The target was the Kazal-like domain-containing protein from Halioglobus sp.

Target sequence: MRTLCTLAASLLLVACATQPQATTECSEPRSLVCTREFRPTCGVLKTGGTREFASPCTACADEAVTGYIPGPCPQ

Starting antibody Fv, each chain numbered sequentially: VH: QVQLVQSGAEVKKPGESLKISCKGSGYSSTRYIIGWVRQKPGKGLEWVGIIAIKLDEIRYSPSFQGLVTFSADKSSSTAYLQWSSLQASDTAIYYCAREGLIDGFIAMNVWGQGTTVTVSS VL: QSVLTQPPSASGTPGQRVTISCSGGSSNIGGSLVNWYQQLPATAPKLLIYNNNKRPSGVSDRFSGSKSGTSASLAISGLQSVDEADYFCAAYDRIDLADLFGGGTKLTVL

Structure prediction before any mutation:
């Protein structure tokens, strides 16, 4: 998980927006036809945040997802 | 509301062609996936395959590869299942179902009423 | 094509709890997620359980699912006459490259 930091102008506070970075971006155009294999996948949402998916294919089939990280979403 | 309405019952002879339809309404997503499922008389369910209507992306069950053809009319949200030469063993009810992505997981969550196809001489 | 193994029939009386088993292998249930479908007499199937144990909106909490290893189970508590139907498990098989259904279990409510 990569942390995006916005540095505050005062003190040592690092205002970090913790946004997970996808290790793989979803291709365009998206493939919508997926098997029901179970390969736990963490989808990274374009609105920020993450959601768990059954596989990389199902993650990228959701138009709200920009990319993914293998495995369950980090807590 | 998502609904799937299938074409009416068919009585055919071996060797004849057939094209049956599944018309969807109430779709609100770009993901329009229609699956086809066969149920022979007194038997269970068999997955035939799926078609993504908007992208013309198709996946057949290996058991049906080369035996059926999927197609679609995007403007009417209609999926088609067709045979070039029916056999008696094709006698069955054919369901279409929408493959939904529910909380990141796939399931057939809306079903048509089925089309009964009878093939006999 | 392989099918997932279910008992062909099950029965119970109103109020009882009934379980329906679904057996497969490492290439299907062991490596994928299990869905369950209910087919009332002379009707289309209806999604009952997805993702092993999740209920879609509108499905009674009397229905529950579980998966362990290469087997899955559907439980129906507080059995009612309206539960009389055929029940099918489903899982993807990575060797057959196909979604598989179980052979189905006809549930009779006595």
């Amino acid at each position: 998980m990569r942390t995006l930091c916005t540095l505050a102008a005062s003190l040592l506070l690092v205002a970090c927006a913790t946004q997970p970075q996808a290790t793989t971006e979803c291709s365009e155009p998206r493939s919508l036809v997926c098997t029901r294999e179970f390969r736990p996948t963490c989808g990274v949402l374009k609105t920020g945040g993450t959601r768990e998916f059954a596989s990389p294919c199902t993650a990228c089939a959701d138009e709200a997802v920009t990319g993914y990280i293998p495995g369950p979403c980090p807590q | 509301q998502v609904q799937l309405v299938q074409s009416g019952a068919e009585v055919k002879k071996p060797g004849e062609s057939l094209k049956i339809s599944c018309k969807g309404s109430g779709y609100s997503s770009t993901r329009y996936i229609i699956g086809w499922v066969r149920q022979k008389p007194g038997k269970g369910l068999e997955w035939v395959g799926i078609i993504a209507i908007k992208l013309d992306e198709i996946r057949y069950s290996p058991s049906f590869q080369g035996l059926v053809t999927f197609s679609a009319d995007k403007s009417s949200s209609t999926a088609y299942l067709q045979w070039s030469s029916l056999q008696a063993s094709d006698t069955a009810i054919y369901y279409c179902a929408r493959e939904g992505l529910i909380d990141g997981f796939i399931a057939m969550n809306v079903w048509g009423q089925g089309t009964t196809v009878t093939v006999s001489s | 094509q392989s099918v997932l193994t279910q008992p062909p029939s099950a029965s119970g009386t109103p109020g009882q709890r009934v379980t329906i088993s679904c057996s497969g292998g490492s290439s299907n249930i062991g490596g994928s997620l299990v869905n369950w479908y209910q087919q009332l007499p002379a009707t289309a199937p209806k999604l009952l359980i997805y993702n092993n144990n999740k209920r879609p909106s509108g499905v009674s909490d009397r229905f529950s699912g579980s998966k362990s290893g290469t087997s899955a189970s559907l439980a129906i508590s507080g059995l009612q006459s309206v539960d009389e139907a055929d029940y099918f498990c489903a899982a993807y098989d990575r060797i057959d490259l196909a979604d598989l259904f179980g052979g189905g279990t006809k549930l009779t409510v006595l």

All structures and outcomes here are computed predictions, untested by experiment.

## Trial 1: heavy S29H

Heavy Ser29, in CDR-H1, had no steady target contact. The model said S29H left the interface about as strong, so the starting sequence remained the working design. Histidine found no lasting partner either, probably explaining the tie.

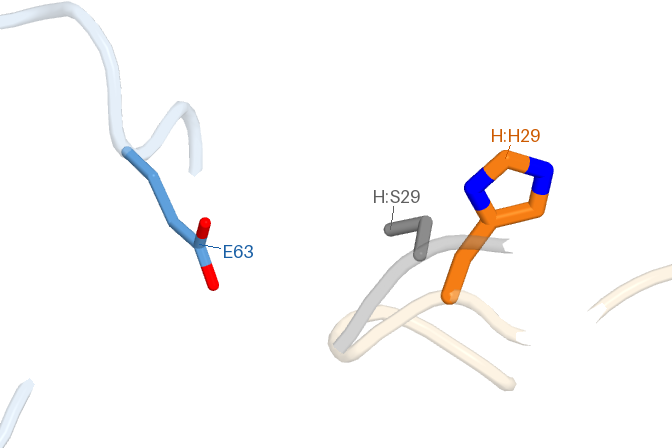
Heavy S29H near target Glu63, with the old side chain gray, the new orange and target residues blue. Here and below, any dashes link polar atoms that lie close in one sampled model; some don't hold up in repeat predictions, and the text doesn't count them.

## Trial 2: heavy I50W

I50W enlarged heavy Ile50, which lay against target Val33 in CDR-H2's part of the interface. Predicted binding dropped sharply. The model could not place this variant reliably; tryptophan may have been too bulky to fit.

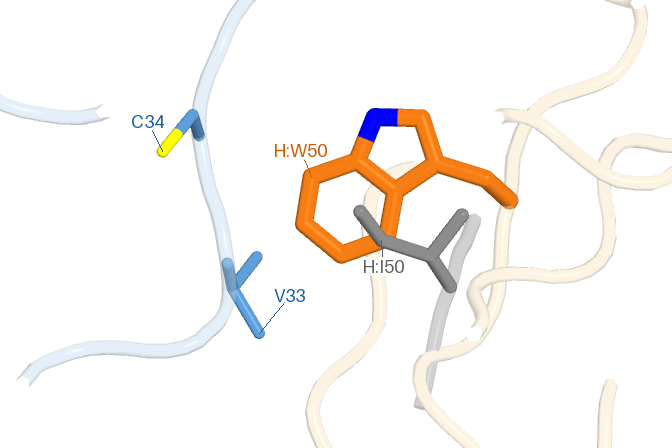
Heavy I50W with target Val33 and Cys34.

## Trial 3: heavy I33V

Heavy Ile33, in CDR-H1, touched target Leu32 and Val33. With I33V introduced, predicted affinity rose, and the mutation was kept. Valine touched only target Leu32, but heavy Ala52 joined it there, heavy Glu57 hydrogen-bonded to the target's Val33 backbone, and heavy Arg59 reached target Thr35. Trimming one carbon probably let the neighbors settle closer.

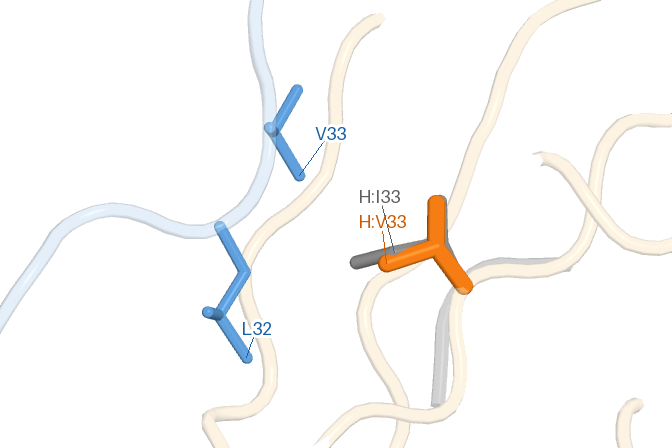
Heavy I33V with target Leu32 and Val33.

## Trial 4: light L33A

Light Leu33, in CDR-L1, rested on target Phe38 while its backbone hydrogen-bonded to target Arg36. After L33A, computed affinity fell below that of the working design. Alanine only grazed both, suggesting that packing was lost with nothing here to compensate.

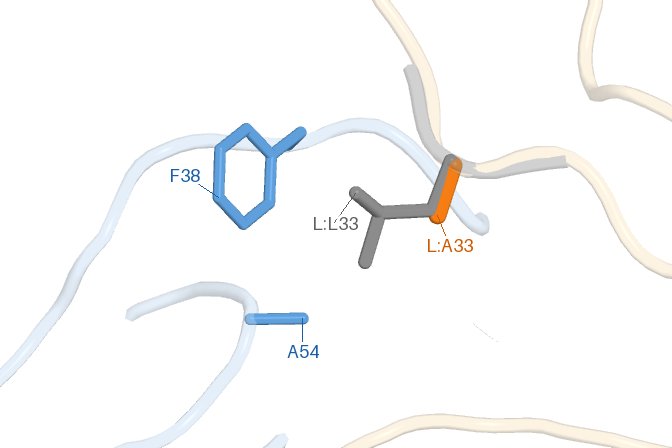
Light L33A with target Phe38 and Ala54.

## Trial 5: heavy R31Q, D103R, G104L; light L33W

Heavy Arg31 touched target Leu32, heavy Asp103 grazed target Glu52, and heavy Gly104 shared a backbone hydrogen bond with target Ala54. Light Leu33 contacted target Arg36 and Phe38. The model said mutating them together greatly weakened the interface. No dependable pose emerged; added bulk was a plausible cause, but no single mutation could be blamed.

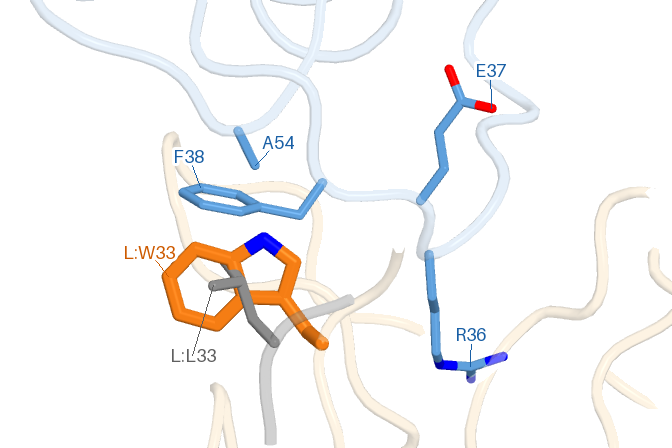
Light L33W with target Arg36, Glu37, Phe38 and Ala54.

## Trial 6: heavy G104S

G104S added a side chain where CDR-H3 paired with the backbone of target Ala54. Predicted binding went down. Serine touched target Phe53 instead, and that backbone bond disappeared, as did hydrogen bonds from heavy Glu57 to target Val33 and light Leu33 to target Arg36. The close approach probably required glycine.

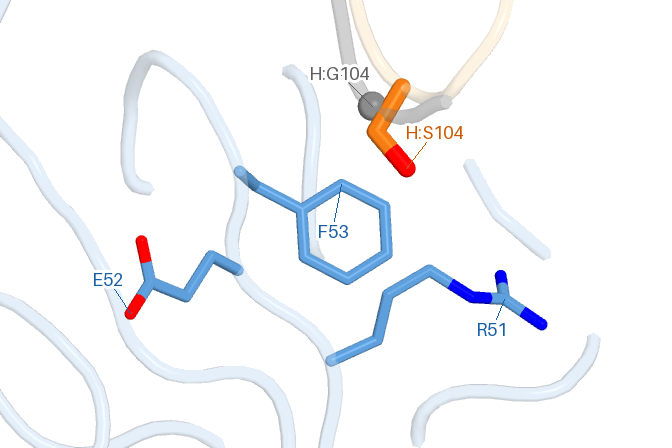
Heavy G104S with target Arg51, Glu52 and Phe53.

## Trial 7: light L33I

L33I shifted the branch point of light Leu33, beside target Arg36 and Phe38. Predicted affinity held roughly steady, and leucine stayed. Isoleucine packed against both and paired backbones with target Arg36. Contacts elsewhere were gained and lost, perhaps cancelling out.

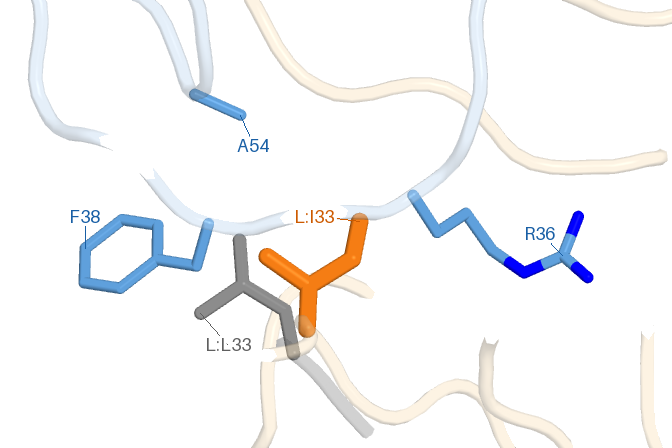
Light L33I with target Arg36, Phe38 and Ala54.

## Trial 8: heavy R59H

Heavy Arg59, in CDR-H2, lay across target Val33 and Thr35. After R59H, the binder showed a predicted loss in affinity. Histidine retained only target Val33, apparently being too short to span both.

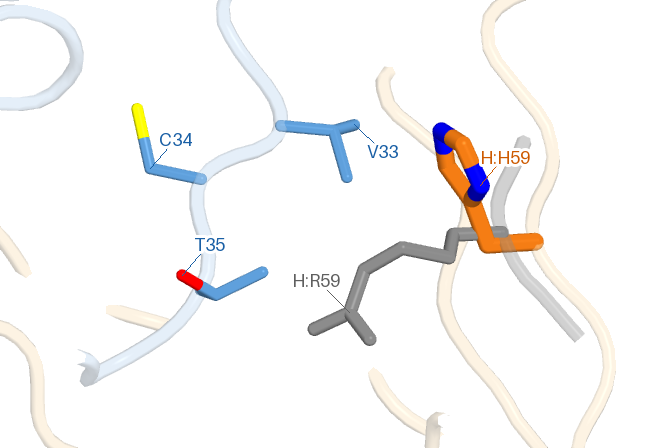
Heavy R59H with target Val33, Cys34 and Thr35.

## Trial 9: heavy R31E, E57L; light Y92Q, D99Q

Heavy Arg31 touched target Leu32, and heavy Glu57 hydrogen-bonded along target Ser31 to Val33. In CDR-L3, light Tyr92 covered target Thr35 to Glu37, and light Asp99 formed a salt bridge with target Arg36. The model said this set severely weakened the interface. It found no convincing pose, possibly because several polar anchors vanished together.

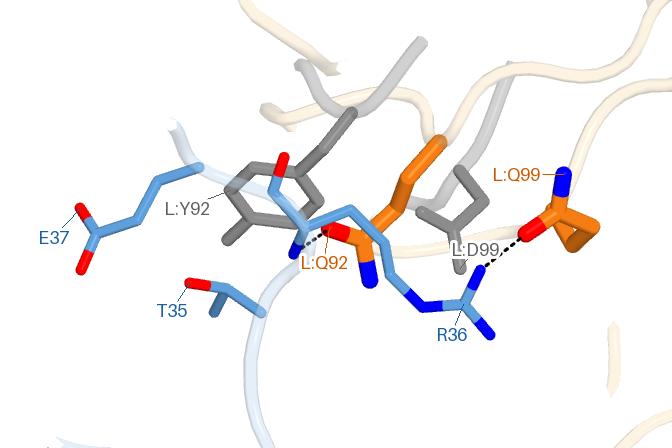
Light Y92Q and D99Q with target Thr35, Arg36 and Glu37.

## Trial 10: heavy T30H, V33I, A52L; light Y92Q

Heavy Thr30 grazed target Glu63, heavy Val33 and Ala52 touched target Leu32, and light Tyr92 covered target Thr35 to Glu37. With these mutations applied, predicted binding went far down. Heavy His30 hydrogen-bonded to target Glu63, but light Gln92 missed target Glu37, and heavy Ile50, Leu55 and Glu57 lost contacts along target Ser31 to Val33. Crowding there may have contributed.

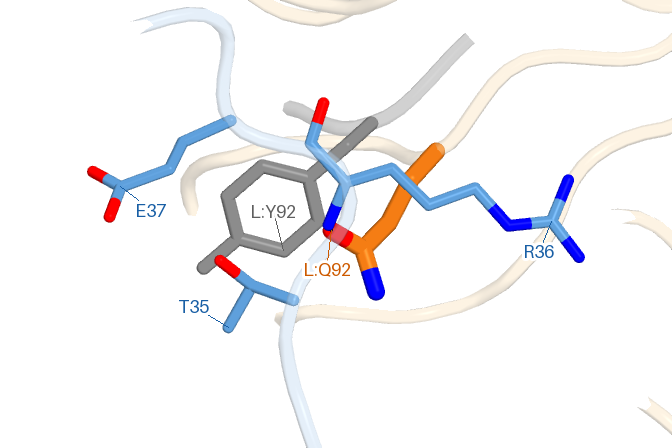
Light Y92Q with target Thr35, Arg36 and Glu37.

## Trial 11: heavy L55Q

Heavy Leu55, in CDR-H2, leaned on target Leu32. With L55Q introduced, computed affinity rose, giving a new working design. Glutamine kept that contact while heavy Ala52 lost its own, so the contacts did not explain the gain.

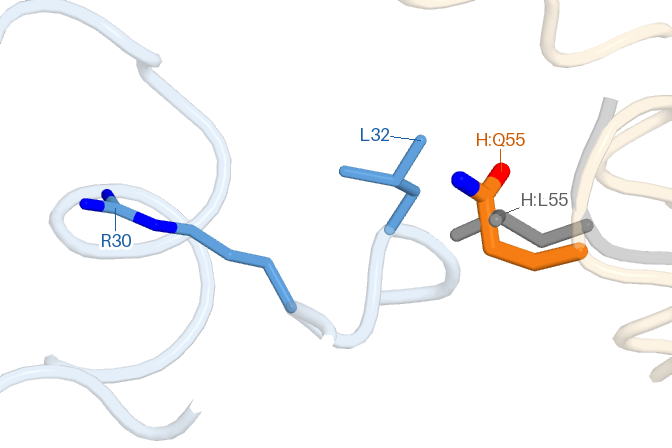
Heavy L55Q with target Arg30 and Leu32.

## Trial 12: heavy L101I

Heavy Leu101, in CDR-H3, touched target Thr58, Ala61 and Asp62. After L101I, the binder gained predicted affinity, and the mutation was carried forward. Isoleucine held the target's helical Thr58 and Ala61, and heavy Gln55 hydrogen-bonded to the target's Arg30 backbone, though light Gly31 and heavy Ile106 lost contacts. Isoleucine's branching may have suited the helix better.

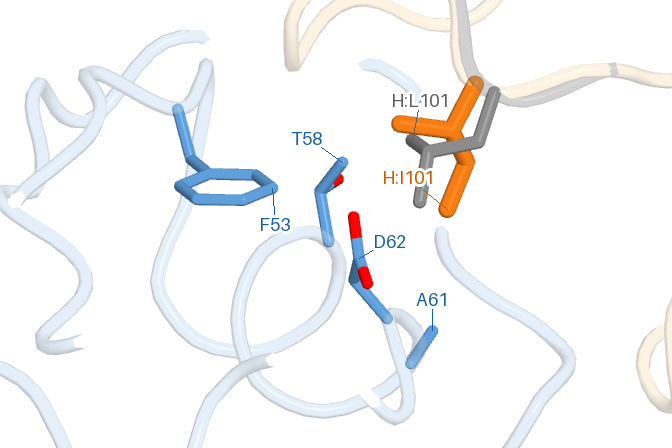
Heavy L101I with target Phe53, Thr58, Ala61 and Asp62.

## Trial 13: heavy D103N, I106L; light L33G, D99E

Heavy Asp103 grazed target Arg51 and Glu52, and heavy Ile106 touched target Arg36 and Thr58. Light Leu33 rested on target Phe38, and light Asp99 paired with target Arg36. The model said the combination strengthened the interface, and it became the working design.

Heavy Asn103 remained peripheral, while heavy Leu106 added target Cys34. Light Glu99 kept the salt bridge, the backbones of light Gly33 and Ala90 hydrogen-bonded to target Arg36, and light Gly31 regained a backbone bond with target Phe38. Better enclosure of the arginine probably helped, though no mutation was tested alone.

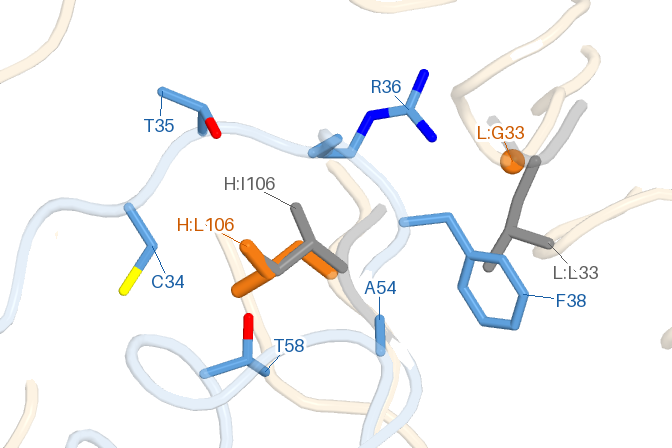
Heavy I106L and light L33G with target Cys34, Arg36, Phe38 and Thr58.

## Trial 14: light S32W

Light Ser32, in CDR-L1, hydrogen-bonded to the target's Arg36 backbone. When S32W was applied, predicted binding fell steeply. Tryptophan traded that bond for packing on target Glu37, apparently displacing light Tyr92 and Arg94, and light Gly31 lost its bond to target Phe38.

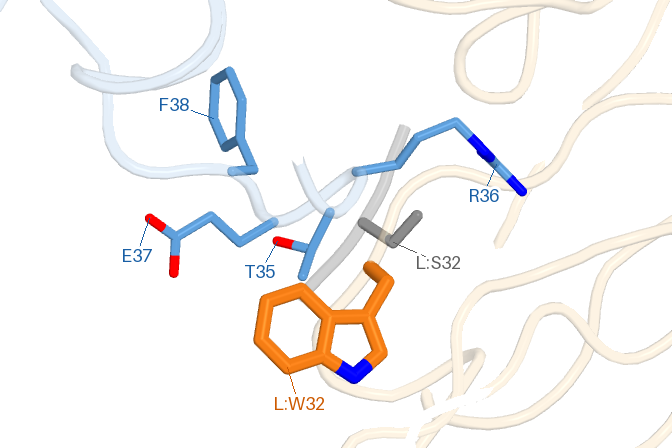
Light S32W with target Thr35 through Phe38.

## Trial 15: light S32Y

S32Y replaced the same serine, bonded to target Arg36, with tyrosine. Modelled affinity fell. Tyrosine also moved onto target Glu37, costing the light Gly31 and Arg94 contacts but sparing light Tyr92, which may explain the milder loss.

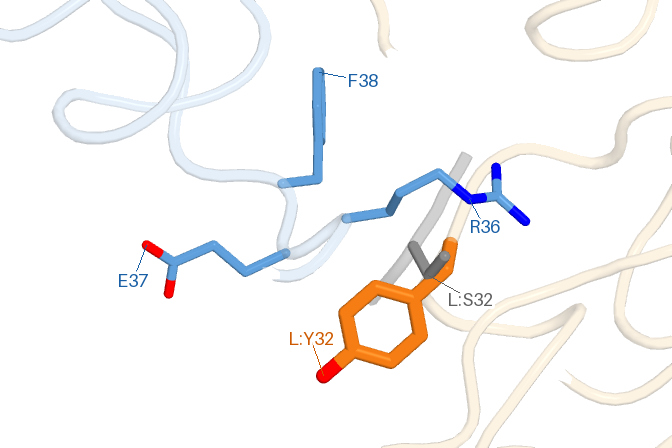
Light S32Y with target Arg36, Glu37 and Phe38.

## Trial 16: heavy T30S, I101R, F105Y; light S32R

Heavy Thr30 hydrogen-bonded to target Glu63, heavy Ile101 nestled among target Phe53, Thr58, Ala61 and Asp62, heavy Phe105 touched target Ala54, and light Ser32 bonded to target Arg36. After these mutations, the binder showed a large predicted loss in affinity. Its placement was uncertain; either arginine might have crowded a snug site, but the effects were inseparable.

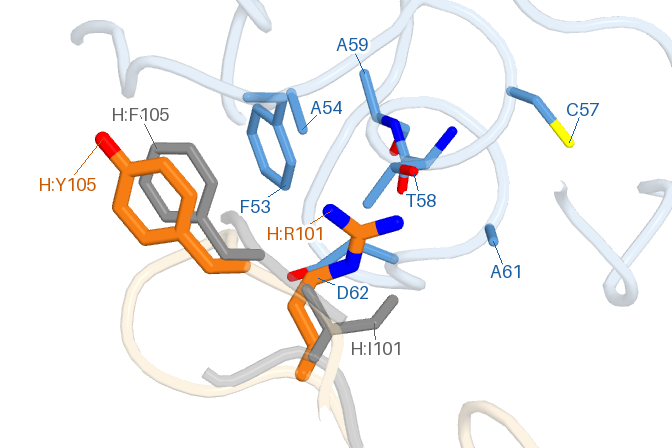
Heavy I101R and F105Y, laid onto the earlier design's pose, with target Phe53, Ala54, Thr58 and Asp62.

## Trial 17: light E99I

E99I removed the charge from light Glu99, the salt-bridge partner of target Arg36. The model said this greatly weakened the interface. Isoleucine still touched the arginine, which now paired with heavy Glu99 and lost its bonds to light Gly33 and Ala90. The light-chain acid probably positioned it for those bonds.

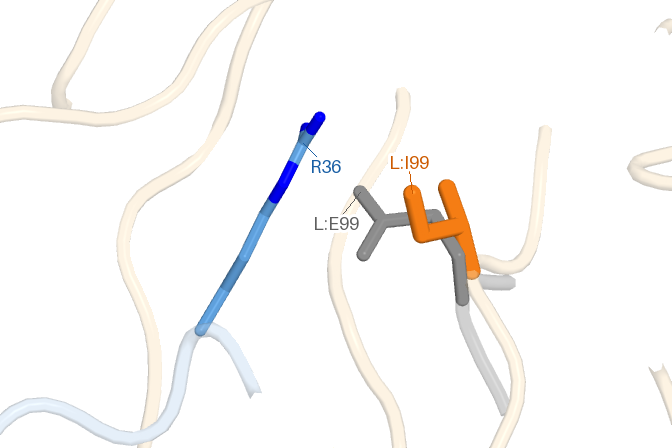
Light E99I with target Arg36.

## Trial 18: light N35Y

Light Asn35, in CDR-L1, only brushed target Arg36. With N35Y applied, predicted binding dropped sharply. Tyrosine pressed on the arginine, which again paired with heavy Glu99 and lost light Gly33 and Ala90. The ring likely took space the arginine needed.

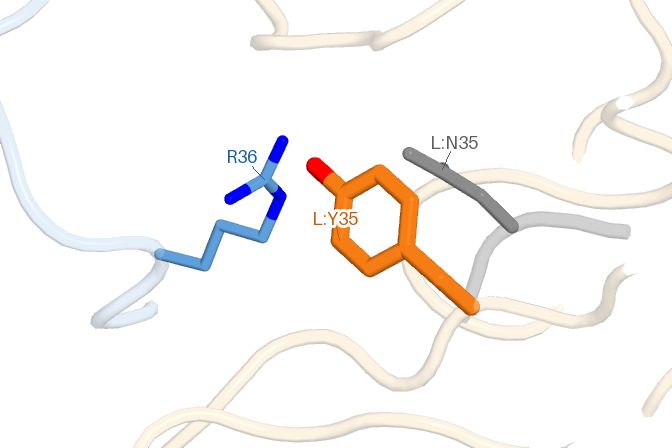
Light N35Y with target Arg36.

## What the predictions favored

The best design came from trial 13, with predicted binding far better than at the start. It carried heavy I33V, L55Q, L101I, D103N and I106L, plus light L33G and D99E.

Final sequence: VH: QVQLVQSGAEVKKPGESLKISCKGSGYSSTRYVIGWVRQKPGKGLEWVGIIAIKQDEIRYSPSFQGLVTFSADKSSSTAYLQWSSLQASDTAIYYCAREGIINGFLAMNVWGQGTTVTVSS VL: QSVLTQPPSASGTPGQRVTISCSGGSSNIGGSGVNWYQQLPATAPKLLIYNNNKRPSGVSDRFSGSKSGTSASLAISGLQSVDEADYFCAAYDRIDLAELFGGGTKLTVL

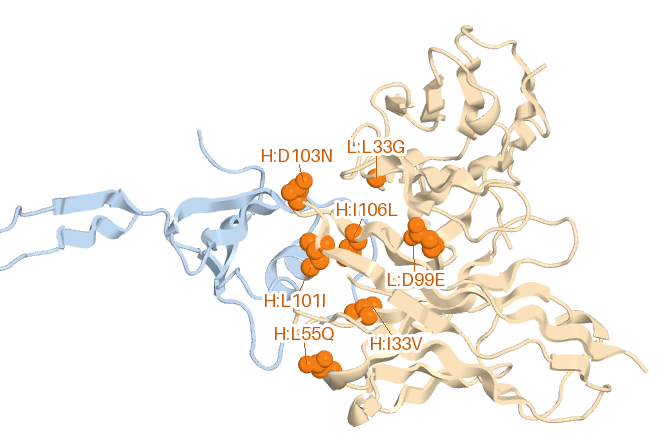
The final complex, with the target pale blue, the binder pale orange and side chains differing from the start as orange spheres.

The predictions favored enclosing target Arg36 with an acid at light 99, backbone hydrogen bonds from light 33 and 90, and packing from light Tyr92 and heavy Leu106. Small polar residues suited light 32 and 35. Glycine at light 33 succeeded only as part of a combination, while alanine alone did worse.

Along target Ser31 to Thr35, they favored the heavy chain's compact Val33 and Ile50, polar Gln55, hydrogen-bonding Glu57 and long Arg59. Heavy Ile101 suited the target's helix, and heavy Gly104 allowed backbone pairing with target Ala54.

They argued against aromatic bulk at heavy 50 or light 32 and 35, a side chain at heavy 104, and losing the charge at light 99.